Researcher: The target is a Fusarium protein, possibly a single domain, listed as "Chromosome 4, complete genome".

Target sequence: MPPRVPTEEDFSPLKSTLPHTLHFPDPPESTTTFLILFHGLGDHDVPYAGFAKNLNLPGVLGISVRGTSVLPAALMGTDVPGYHFGDDLTVDPNTGDIADDSGFEKARKLVMEKLITEVLIEKCGWEMRDIMFFGFGQGGSLALGLAAALDTTSRVTDVTEGENTTAAGNKTFKGLISLGGPLPQSMVSTVTNRRKSRTSVLVCQLDEDAVDAVKQEFDDVKVVQWKRRQLSMPIDRDEVLPLMQFFADKLRNEF

Starting nanobody, numbered sequentially along the chain: AVQLQASGGGFVQPGGSLRLSCAASGFTFSIFSMGWFRQAPGKEREFVSAIQWGAGTTYYADSVKGRFTISRDNSKNTVYLQMNSLRAEDTATYYCAALPPFGTRWREEGYWGQGTQVTVSS

A model of the two together, with the target as the first chain:
């Protein structure tokens, strides 16, 4: 069946289980692609819908997802709660850093099953190739993990080398950006002869070891490093432009 | 502008105690995690202790656990490090750091103050 443009009502079953903020392209009927956005630790969905609006990519419906775990306001020291995507929140005793990967199973299940599969694919007729991700910090890690986990099928029915098993077994998303989020090893298959994901990836502000880990699991990896060392959402045109260009390149209809 | 001013260092004999302070300004102190790091000459900067925002969960490197205590006073925008049972290997420049509310990695995302020297020698 041909895909149809989602409306706000199509997402209403998610209001309590996977809260989110939408940004429709103008006009909404021009929708050809989805950008799912994951915020960083202690943040929430509304500012990232604003980021999608500011990118202003043609035909892109932005879906900013709220973290699946709550950081209560009292723990945050604020008037409002924050959110995160991890199954847990742990601190590495050797570095003092909050662990990059404390598991993402709850977020993976809700994003893949409820948002992508039930709403975008089954209800509205889209495909994984129509979906891009943007994530900051742990949100970027989640995006990488979702893409790395996609390639799970063709090996069960591995016939001969006939090769042409690509139809079912090597699904891809259209692309993703991880800003500061390394690949979460908890979401990487342990199968020894696994193929690399063909999802196009841009990683930004990752160190050399983290970049190498991504390249072990993805065939097409672009690396961006800003001049500024502080990790944050982009603060000027020079920082945002390579991110916009990556998404714009993915929106071009190429074979 | 974020400013962190560490103080309280000095010379002390082994077994002695010092209390370091770090006064902070230019940000909402209560929503930042605060940390202490140290660097001896010729060595890499290493984690000593951190106290998270909010309820103030504390963390310690194994080398100082049981001897050092981190605390914070949000009303004074100040983090403290009480250092007891000091040893020669604790000699270092001690740095205060602040980690923004969305940060996870001190080196890449933290703001850093000037150091204060702690020298433990007989």
């Amino acid at each position: 069946m041909p895909p149809r443009v989602p409306t706000e009502e199509d997402f209403s079953p998610l209001k309590s289980t996977l809260p989110h903020t939408l940004h429709f392209p103008d006009p909404p009927e021009s929708t050809t692609t989805f950008l799912i956005l994951f915020h960083g630790l202690g943040d929430h969905d509304v500012p990232y819908a604003g980021f999608a609006k500011n990118l202003n990519l043609p035909g892109v419906l932005g879906i900013s997802v709220r973290g699946t775990s709550v950081l209560p306001a009292a723990l945050m020291g604020t008037d409002v709660p924050g959110y995160h995507f991890g199954d847990d929140l742990t601190v590495d005793p050797n570095t003092g850093d909050i662990a990059d990967d404390s598991g993402f199973e709850k977020a993976r299940k809700l994003v893949m099953e409820k948002l992508i599969t039930e709403v975008l694919i089954e209800k509205c007729g889209w495909e994984m190739r129509d979906i891009m991700f943007f994530g900051f910090g742990q949100g970027g890690s989640l995006a990488l993990g979702l893409a790395a986990a996609l390639d799970t099928t063709s090996r069960v029915t591995d016939v001969t080398e006939g090769e042409n098993t690509t139809a079912a077994g090597n699904k891809t998303f259209k692309g993703l950006i991880s800003l500061g989020g390394p690949l979460p090893q908890s979401m990487v298959s342990t199968v020894t002869n696994r193929r690399k994901s063909r999802t196009s990836v841009l990683v930004c502000q990752l160190d050399e070891d983290a970049v190498d880990a991504v390249k072990q699991e993805f065939d097409d990896v672009k690396v961006v490093q800003w001049k500024r060392r502080q990790l944050s959402m982009p603060i000027d045109r020079d920082e945002v432009l390579p991110l916009m260009q990556f998404f714009a390149d993915k929106l071009r209809n190429e074979f | 502008a974020v400013q962190l001013q560490a103080s309280g260092g000095g010379f002390v004999q082994p077994g002695g105690s010092l209390r370091l302070s770090c006064a902070a300004s230019g940000f909402t102190f209560s929503i930042f995690s605060m940390g202490w790091f140290r660097q001896a000459p010729g060595k890499e900067r290493e984690f000593v202790s951190a106290i998270q925002w909010g309820a103030g969960t504390t963390y310690y490197a194994d080398s100082v656990k049981g001897r050092f205590t981190i605390s914070r006073d949000n009303s004074k925008n100040t983090v403290y490090l009480q250092m007891n049972s000091l040893r020669a290997e604790d000699t270092a420049t001690y740095y205060c750091a602040a980690l923004p509310p969305f940060g996870t990695r001190w080196r890449e995302e933290g703001y850093w103050g000037q150091g204060t020297q702690v020298t433990v020698s007989s």

Modeller: All structures and outcomes here are computed rather than measured, with each effect judged by comparing predicted interfaces.

Researcher: What does Gln52Phe do in the binder's CDR2?

Modeller: Gln52 only grazes target Val91 and Ile98. The edit gives a large predicted gain and becomes the baseline. Phe52 rests against both residues, and binder Trp53 gains contact with target Leu41 and Leu89. A nonpolar ring probably suits this hydrophobic patch better than a polar amide.

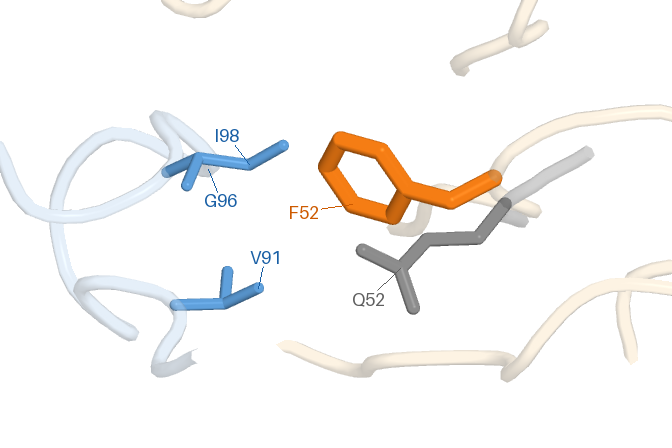
Gln52Phe beside target Val91, Gly96 and Ile98, with the old side chain gray, the new one orange and target residues blue. Each close-up shows one of several predicted models, with close polar atoms joined by dashes; only those that persist from model to model count as bonds in the text.

Researcher: And Thr57Ile, in the same loop?

Modeller: Thr57 hardly reaches Leu75, on a target helix. This candidate is expected to enhance affinity, so the edit is kept. Binder Ile57 and Ala55 now both lie against Leu75, although Trp53 loses target Leu41. The larger, nonpolar side chain likely covers Leu75 better.

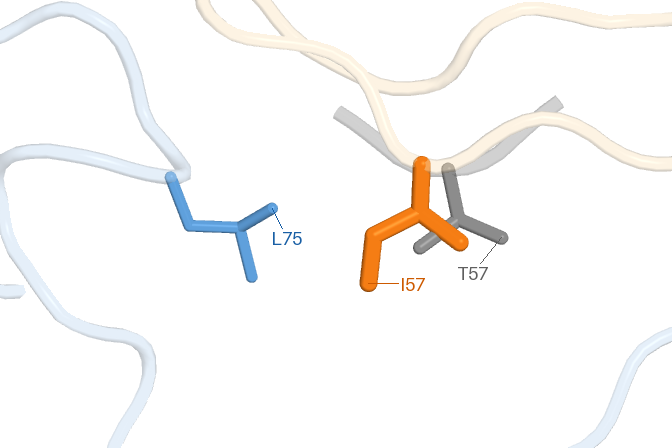
Thr57Ile beside target Leu75.

Researcher: What about Trp106Tyr in CDR3?

Modeller: Trp106 lies against target Gly96 and Asp97 and hydrogen-bonds to the Gly96 backbone. The result is a large predicted loss, and the baseline stands. Tyr106 lacks that bond and the packing against Asp97. The pose also shifts, and binder Trp53 loses target Leu71, Leu75 and Leu89. That wider disruption may matter more than the missing bond.

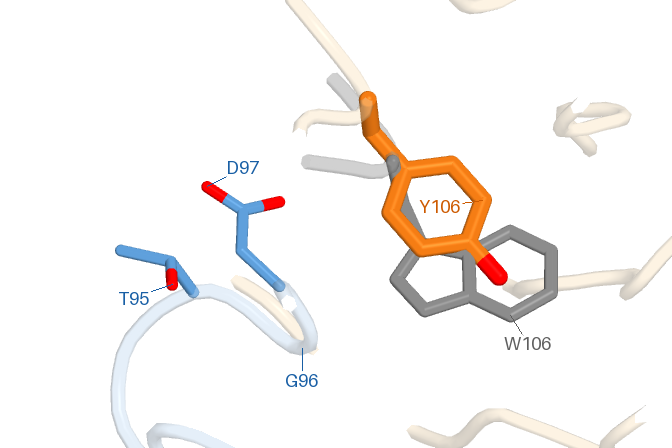
Trp106Tyr with target Thr95, Gly96 and Asp97.

Researcher: How does Glu109Asp fare, further along CDR3?

Modeller: Glu109 leans on target Leu231. Predicted affinity is about the same, so the edit is left out. The shorter Asp109 only brushes Leu231, and binder Arg105 loses its salt bridge to target Asp100. Binder Glu108 moves away from the like charge of target Asp207, which may compensate.

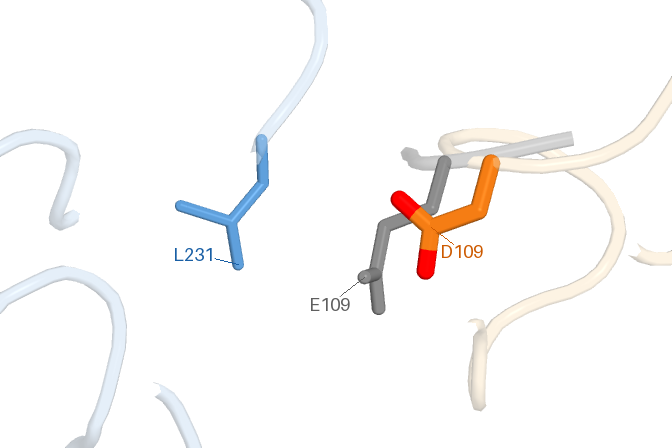
Glu109Asp beside target Leu231.

Researcher: What happens with Phe52Tyr + Ala55Ser?

Modeller: Phe52 contacts target Val91 and Ile98, while Ala55 touches target Leu75 and shares a backbone hydrogen bond with it. The pair is a comparable predicted binder and is not adopted. Those contacts persist, with added hydrogen bonds from Tyr52 to the target's Gly96 backbone and from Ser55 to its Leu75 backbone. The new bonds may only repay the cost of taking hydroxyls out of water.

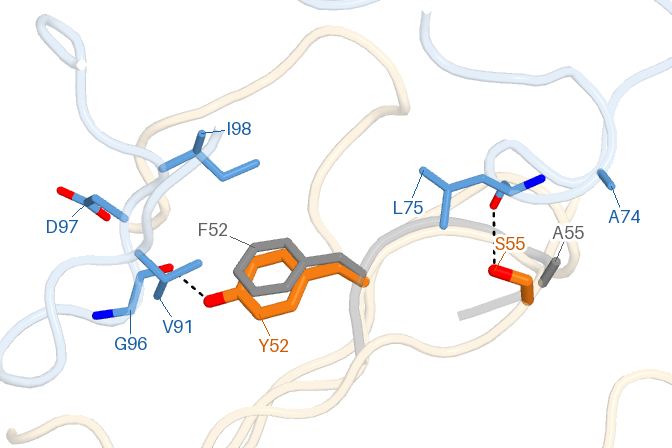
Phe52Tyr + Ala55Ser with target Leu75, Val91, Gly96 and Ile98.

Researcher: And Gly54Gln in CDR2?

Modeller: Gly54 makes a backbone-to-backbone hydrogen bond with target Met76. Little changes in predicted affinity, and glycine stays. Gln54 bonds to the target's Leu75 backbone instead and touches its Gly77. Elsewhere, binder Phe102 trades target Asp43 for Met76, and Trp53 loses target Leu71. The exchanges appear to balance.

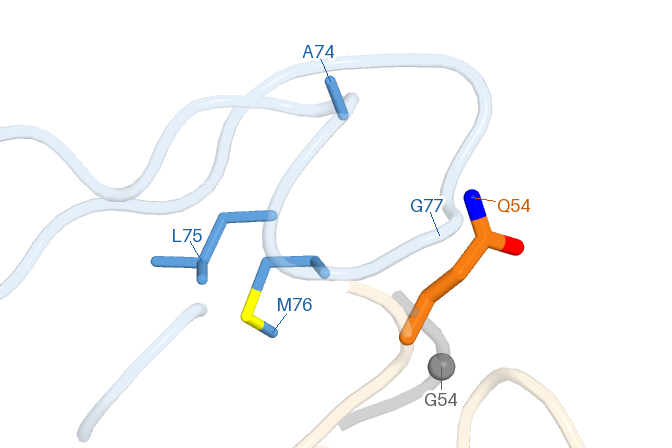
Gly54Gln with target Leu75, Met76 and Gly77.

Researcher: What does Tyr111Arg do in CDR3?

Modeller: Tyr111 rests against target Gln230. The edit is predicted to be neutral, leaving the baseline as it is. Arg111 scarcely reaches Gln230, which suggests that this contact contributes little.

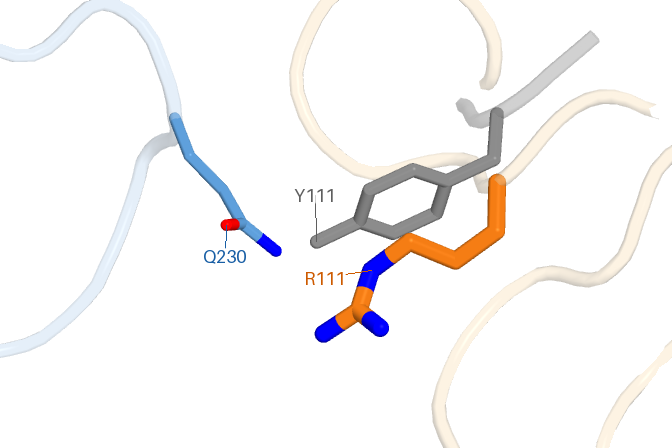
Tyr111Arg beside target Gln230.

Researcher: And Tyr111His?

Modeller: Replacing the same tyrosine against target Gln230 again brings no clear predicted gain or loss, so Tyr111 remains. His111 forms a hydrogen bond to Gln230, apparently worth about as much as the packing it replaces.

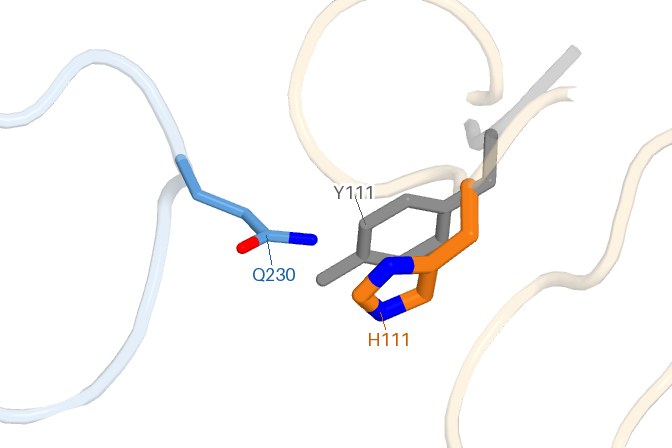
Tyr111His beside target Gln230.

Researcher: How about Gly54Arg?

Modeller: The baseline's Gly54 has its backbone bond to target Met76. Expected affinity stays level, and the edit is set aside. Like glutamine, Arg54 bonds to the target's Leu75 backbone and meets its Gly77. A long, flexible side chain seems able to find room here without adding much.

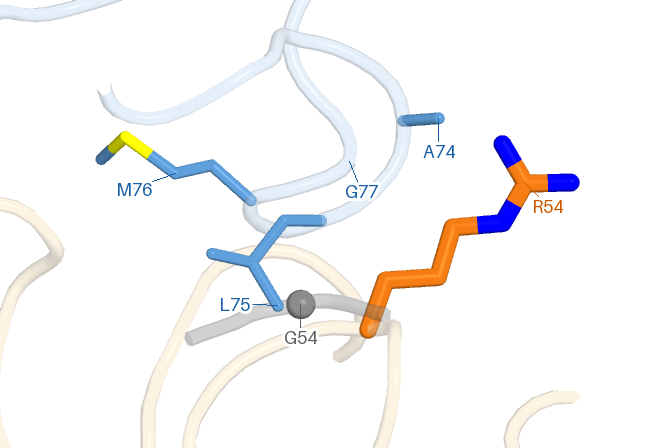
Gly54Arg with target Leu75, Met76 and Gly77.

Researcher: What comes of Tyr59Val + Gly103Thr?

Modeller: Tyr59 in CDR2 contacts target Val91, and Gly103 in CDR3 skims target Leu41 and Ile98. This is a better predicted binder, and both edits enter the baseline. Val59 still meets Val91, while Thr103 lightly touches target Phe136 and Leu231. Binder Trp53 regains Leu41 and Phe102 adds target Gly40, though Arg105 loses its salt bridge. The loops may settle more snugly, but neither edit can be credited alone.

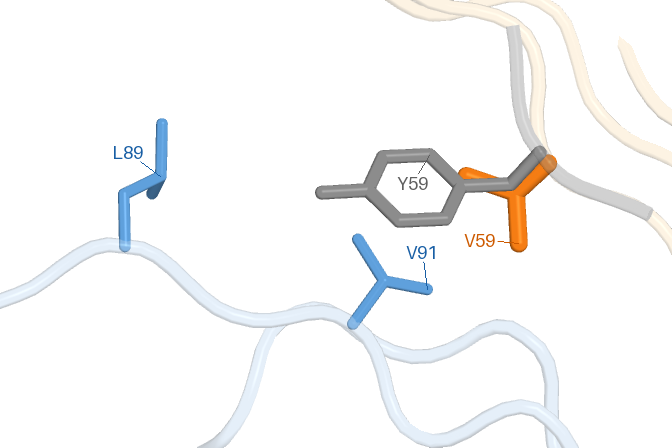
Tyr59Val with target Leu89 and Val91.

Researcher: What about Gly54Tyr?

Modeller: Gly54 still bonds to the backbone of target Met76. This edit is expected to reduce affinity sharply and is dropped. Tyr54 lacks that bond and presses against target Leu75 and Leu89, while binder Trp53 loses target Leu41, Leu71 and Leu89. Unlike glutamine or arginine, the rigid ring seems to compete with Trp53 for its hydrophobic site.

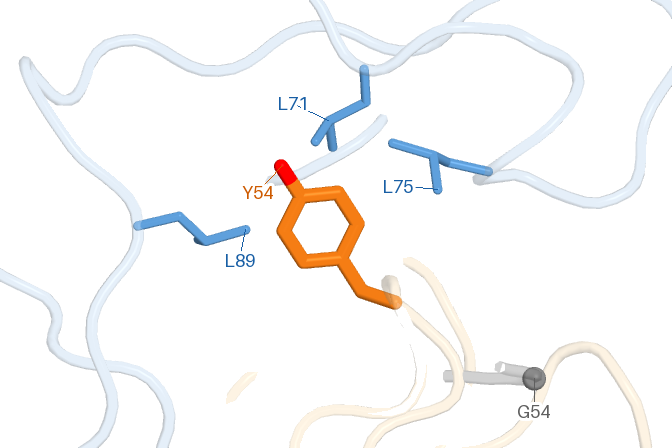
Gly54Tyr with target Leu71, Leu75 and Leu89, the old binder laid onto the new pose.

Researcher: How does Trp106Phe compare with the baseline?

Modeller: Trp106 lies along target Gly96 and Asp97, with its hydrogen bond to Gly96. Predicted affinity is essentially unchanged, and tryptophan is retained. Phe106 loses that bond but still touches Gly96 and bonds to Asp97 through its own backbone. Tyrosine made the same local contacts on an earlier baseline, so these do not explain the difference. The Gly96 bond looks dispensable, provided binder Trp53 stays seated.

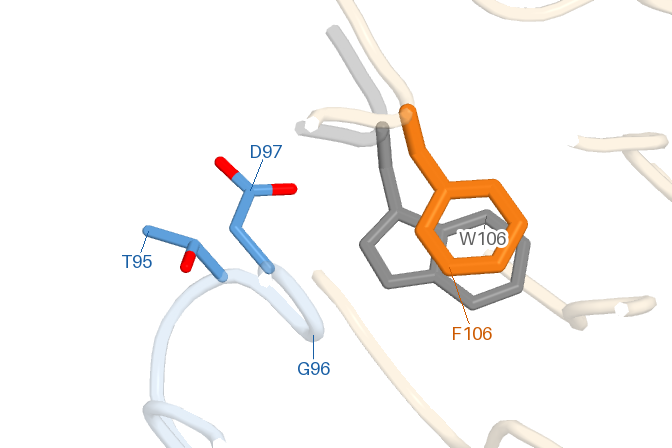
Trp106Phe with target Thr95, Gly96 and Asp97.

Researcher: And Phe52Met + Ala55Asn?

Modeller: Phe52 covers target Val91 and Ile98, and Ala55 sits against target Leu75, bonded to its backbone. The candidate is a much poorer predicted binder, so neither edit is kept. Met52 reaches both of its partners, but Asn55 loses the backbone bond and nearly all contact with Leu75. Binder Ile57 also leaves Leu75, and Gly54 loses its bond to target Met76. CDR2 appears to loosen from the helix.

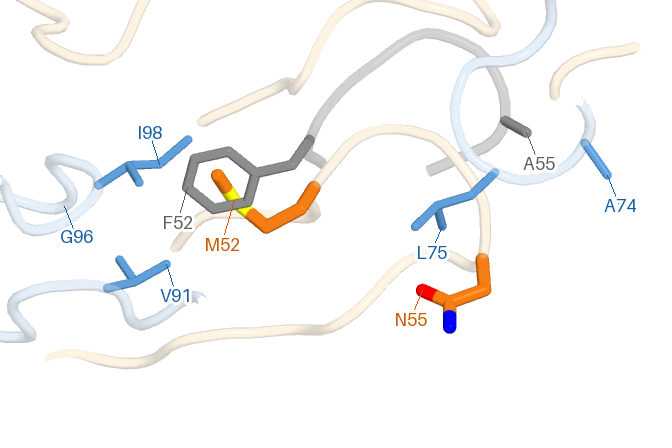
Phe52Met + Ala55Asn with target Leu75, Val91 and Ile98.

Researcher: What does Phe52Met do alone?

Modeller: It removes the same ring from target Val91 and Ile98. The outcome is a predicted loss, smaller than the pair's, and Phe52 stays. Here Met52 contacts only Ile98, and binder Trp53 loses target Leu41 and Leu71. A flexible chain probably supports this cluster less well than a ring. The comparison also suggests that Ala55Asn adds harm of its own alongside Met52.

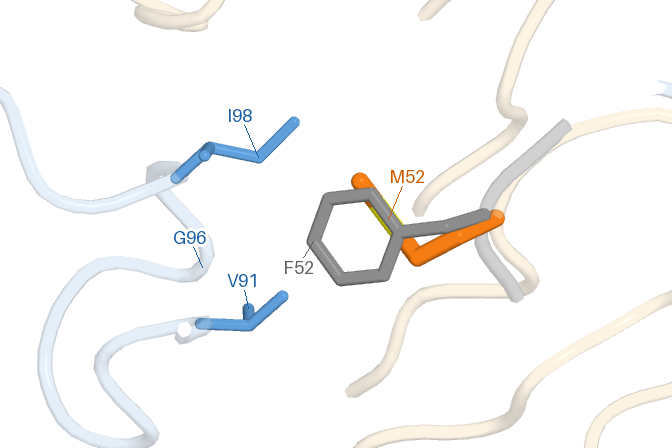
Phe52Met with target Val91, Gly96 and Ile98.

Researcher: What about Glu109Asn?

Modeller: Glu109 rests against target Leu231. The edit yields a predicted gain and joins the baseline. Asn109 keeps that contact while nearby binder residues draw closer: Phe102 meets target Phe136, Thr103 settles against Leu231, and Thr104 hydrogen-bonds to target Asp100. Since aspartate made no difference on an earlier baseline, removing negative charge may be what helps near this acidic surface.

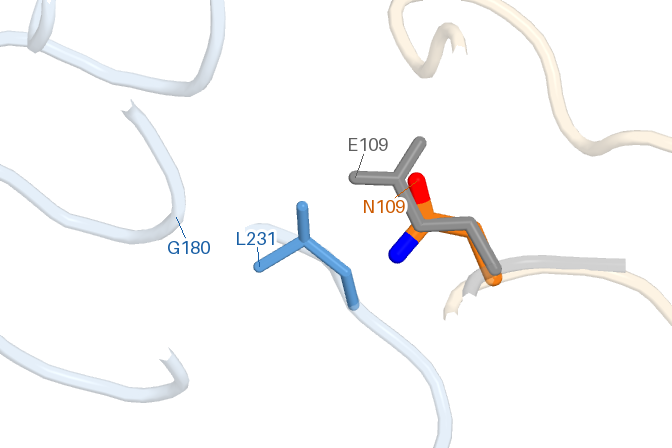
Glu109Asn with target Gly180 and Leu231.

Researcher: How does Thr104Tyr + Asn109Val fare?

Modeller: Thr104 touches target Leu41 and Ile98 and hydrogen-bonds to the Ile98 backbone and to Asp100. Asn109 contacts target Leu231. A large predicted loss follows, so the baseline holds. Both new residues preserve those contacts, but binder Phe102 loses target Phe136, and Arg105 has no salt bridge to Asp100. Tyr104 now presses on Asp100 and may crowd it, although the two edits' effects cannot be separated.

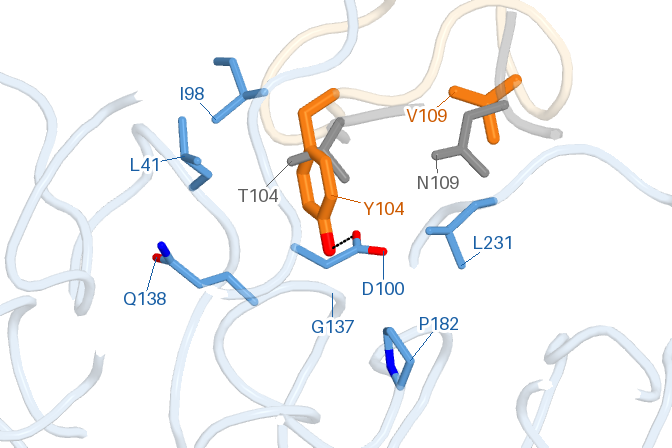
Thr104Tyr + Asn109Val with target Leu41, Ile98, Asp100 and Leu231.

Researcher: And Gly54Tyr + Asn109Asp?

Modeller: Gly54 bonds to the target's Met76 backbone, and Asn109 lies against its Leu231. Together the edits are expected to reduce affinity greatly, and both are discarded. Asp109 keeps Leu231. Tyr54 contacts target Met76, Leu89 and Ile98, while binder Trp53 loses target Leu71, Leu75 and Leu89. This resembles Gly54Tyr alone, so displacement of Trp53 is a likely cause, and the restored negative charge may contribute.

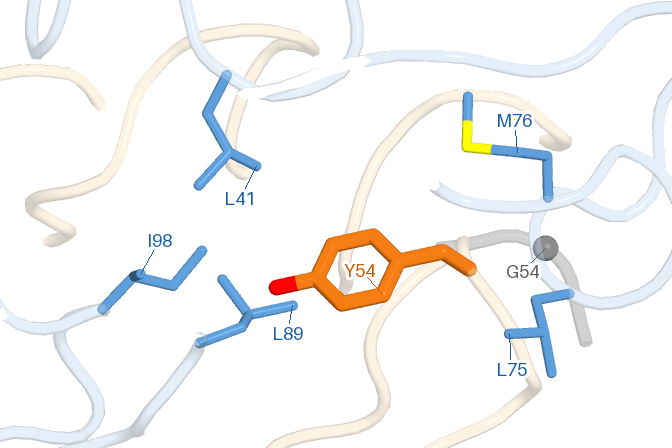
Gly54Tyr with target Met76, Leu89 and Ile98, the old binder laid onto the new pose.

Researcher: Which design is best overall?

Modeller: It carries Gln52Phe + Thr57Ile + Tyr59Val + Gly103Thr + Glu109Asn. It is a far better predicted binder than the start, and its interface is modelled with confidence.

Final sequence: AVQLQASGGGFVQPGGSLRLSCAASGFTFSIFSMGWFRQAPGKEREFVSAIFWGAGITVYADSVKGRFTISRDNSKNTVYLQMNSLRAEDTATYYCAALPPFTTRWRENGYWGQGTQVTVSS

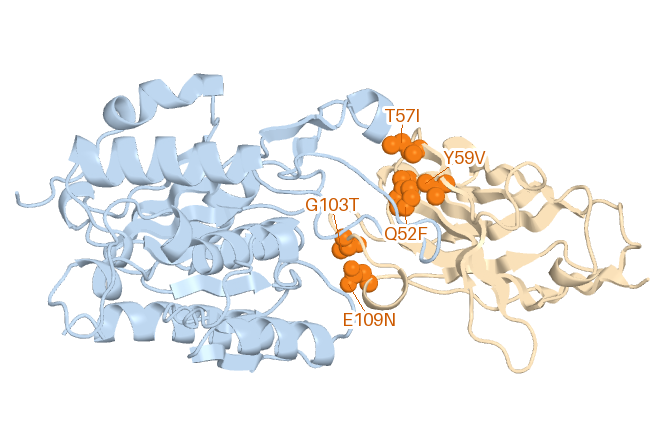
The whole final complex, with the target pale blue, the binder pale orange and side chains that differ from the start as orange spheres.

Researcher: What does this target want from a binder?

Modeller: The predictions favor a hydrophobic CDR2. Binder position 52 suits an aromatic ring, phenylalanine or tyrosine, over target Val91 and Ile98. Position 57 suits a nonpolar side chain against target Leu75, and small residues at 54 and 55 fit beside that helix and allow backbone bonds. Binder Trp53 spans target Leu41, Leu71, Leu75, Met76, Leu89 and Ile98. It is never edited, so its importance is inferred, but several large predicted losses coincide with its losing contacts.

In CDR3, the favored arrangement has Phe102 against target Gly40, Gly42, Asp43 and Phe136, a compact Thr104 bonded to target Ile98 and Asp100, tryptophan or phenylalanine at 106, and uncharged asparagine at 109. Binder Val59 and Thr103 are favored as a pair, while position 111 is tolerant. Framework Phe47, also unedited, rests on the target loop around Pro93.

The predictions disfavor tyrosine at binder position 54 or 106, glutamine or methionine at 52, especially methionine with Asn55, and Tyr104 combined with Val109. Extra hydrogen bonds alone bring little predicted benefit, so the edits to prefer are those that improve nonpolar fit while leaving neighboring contacts intact.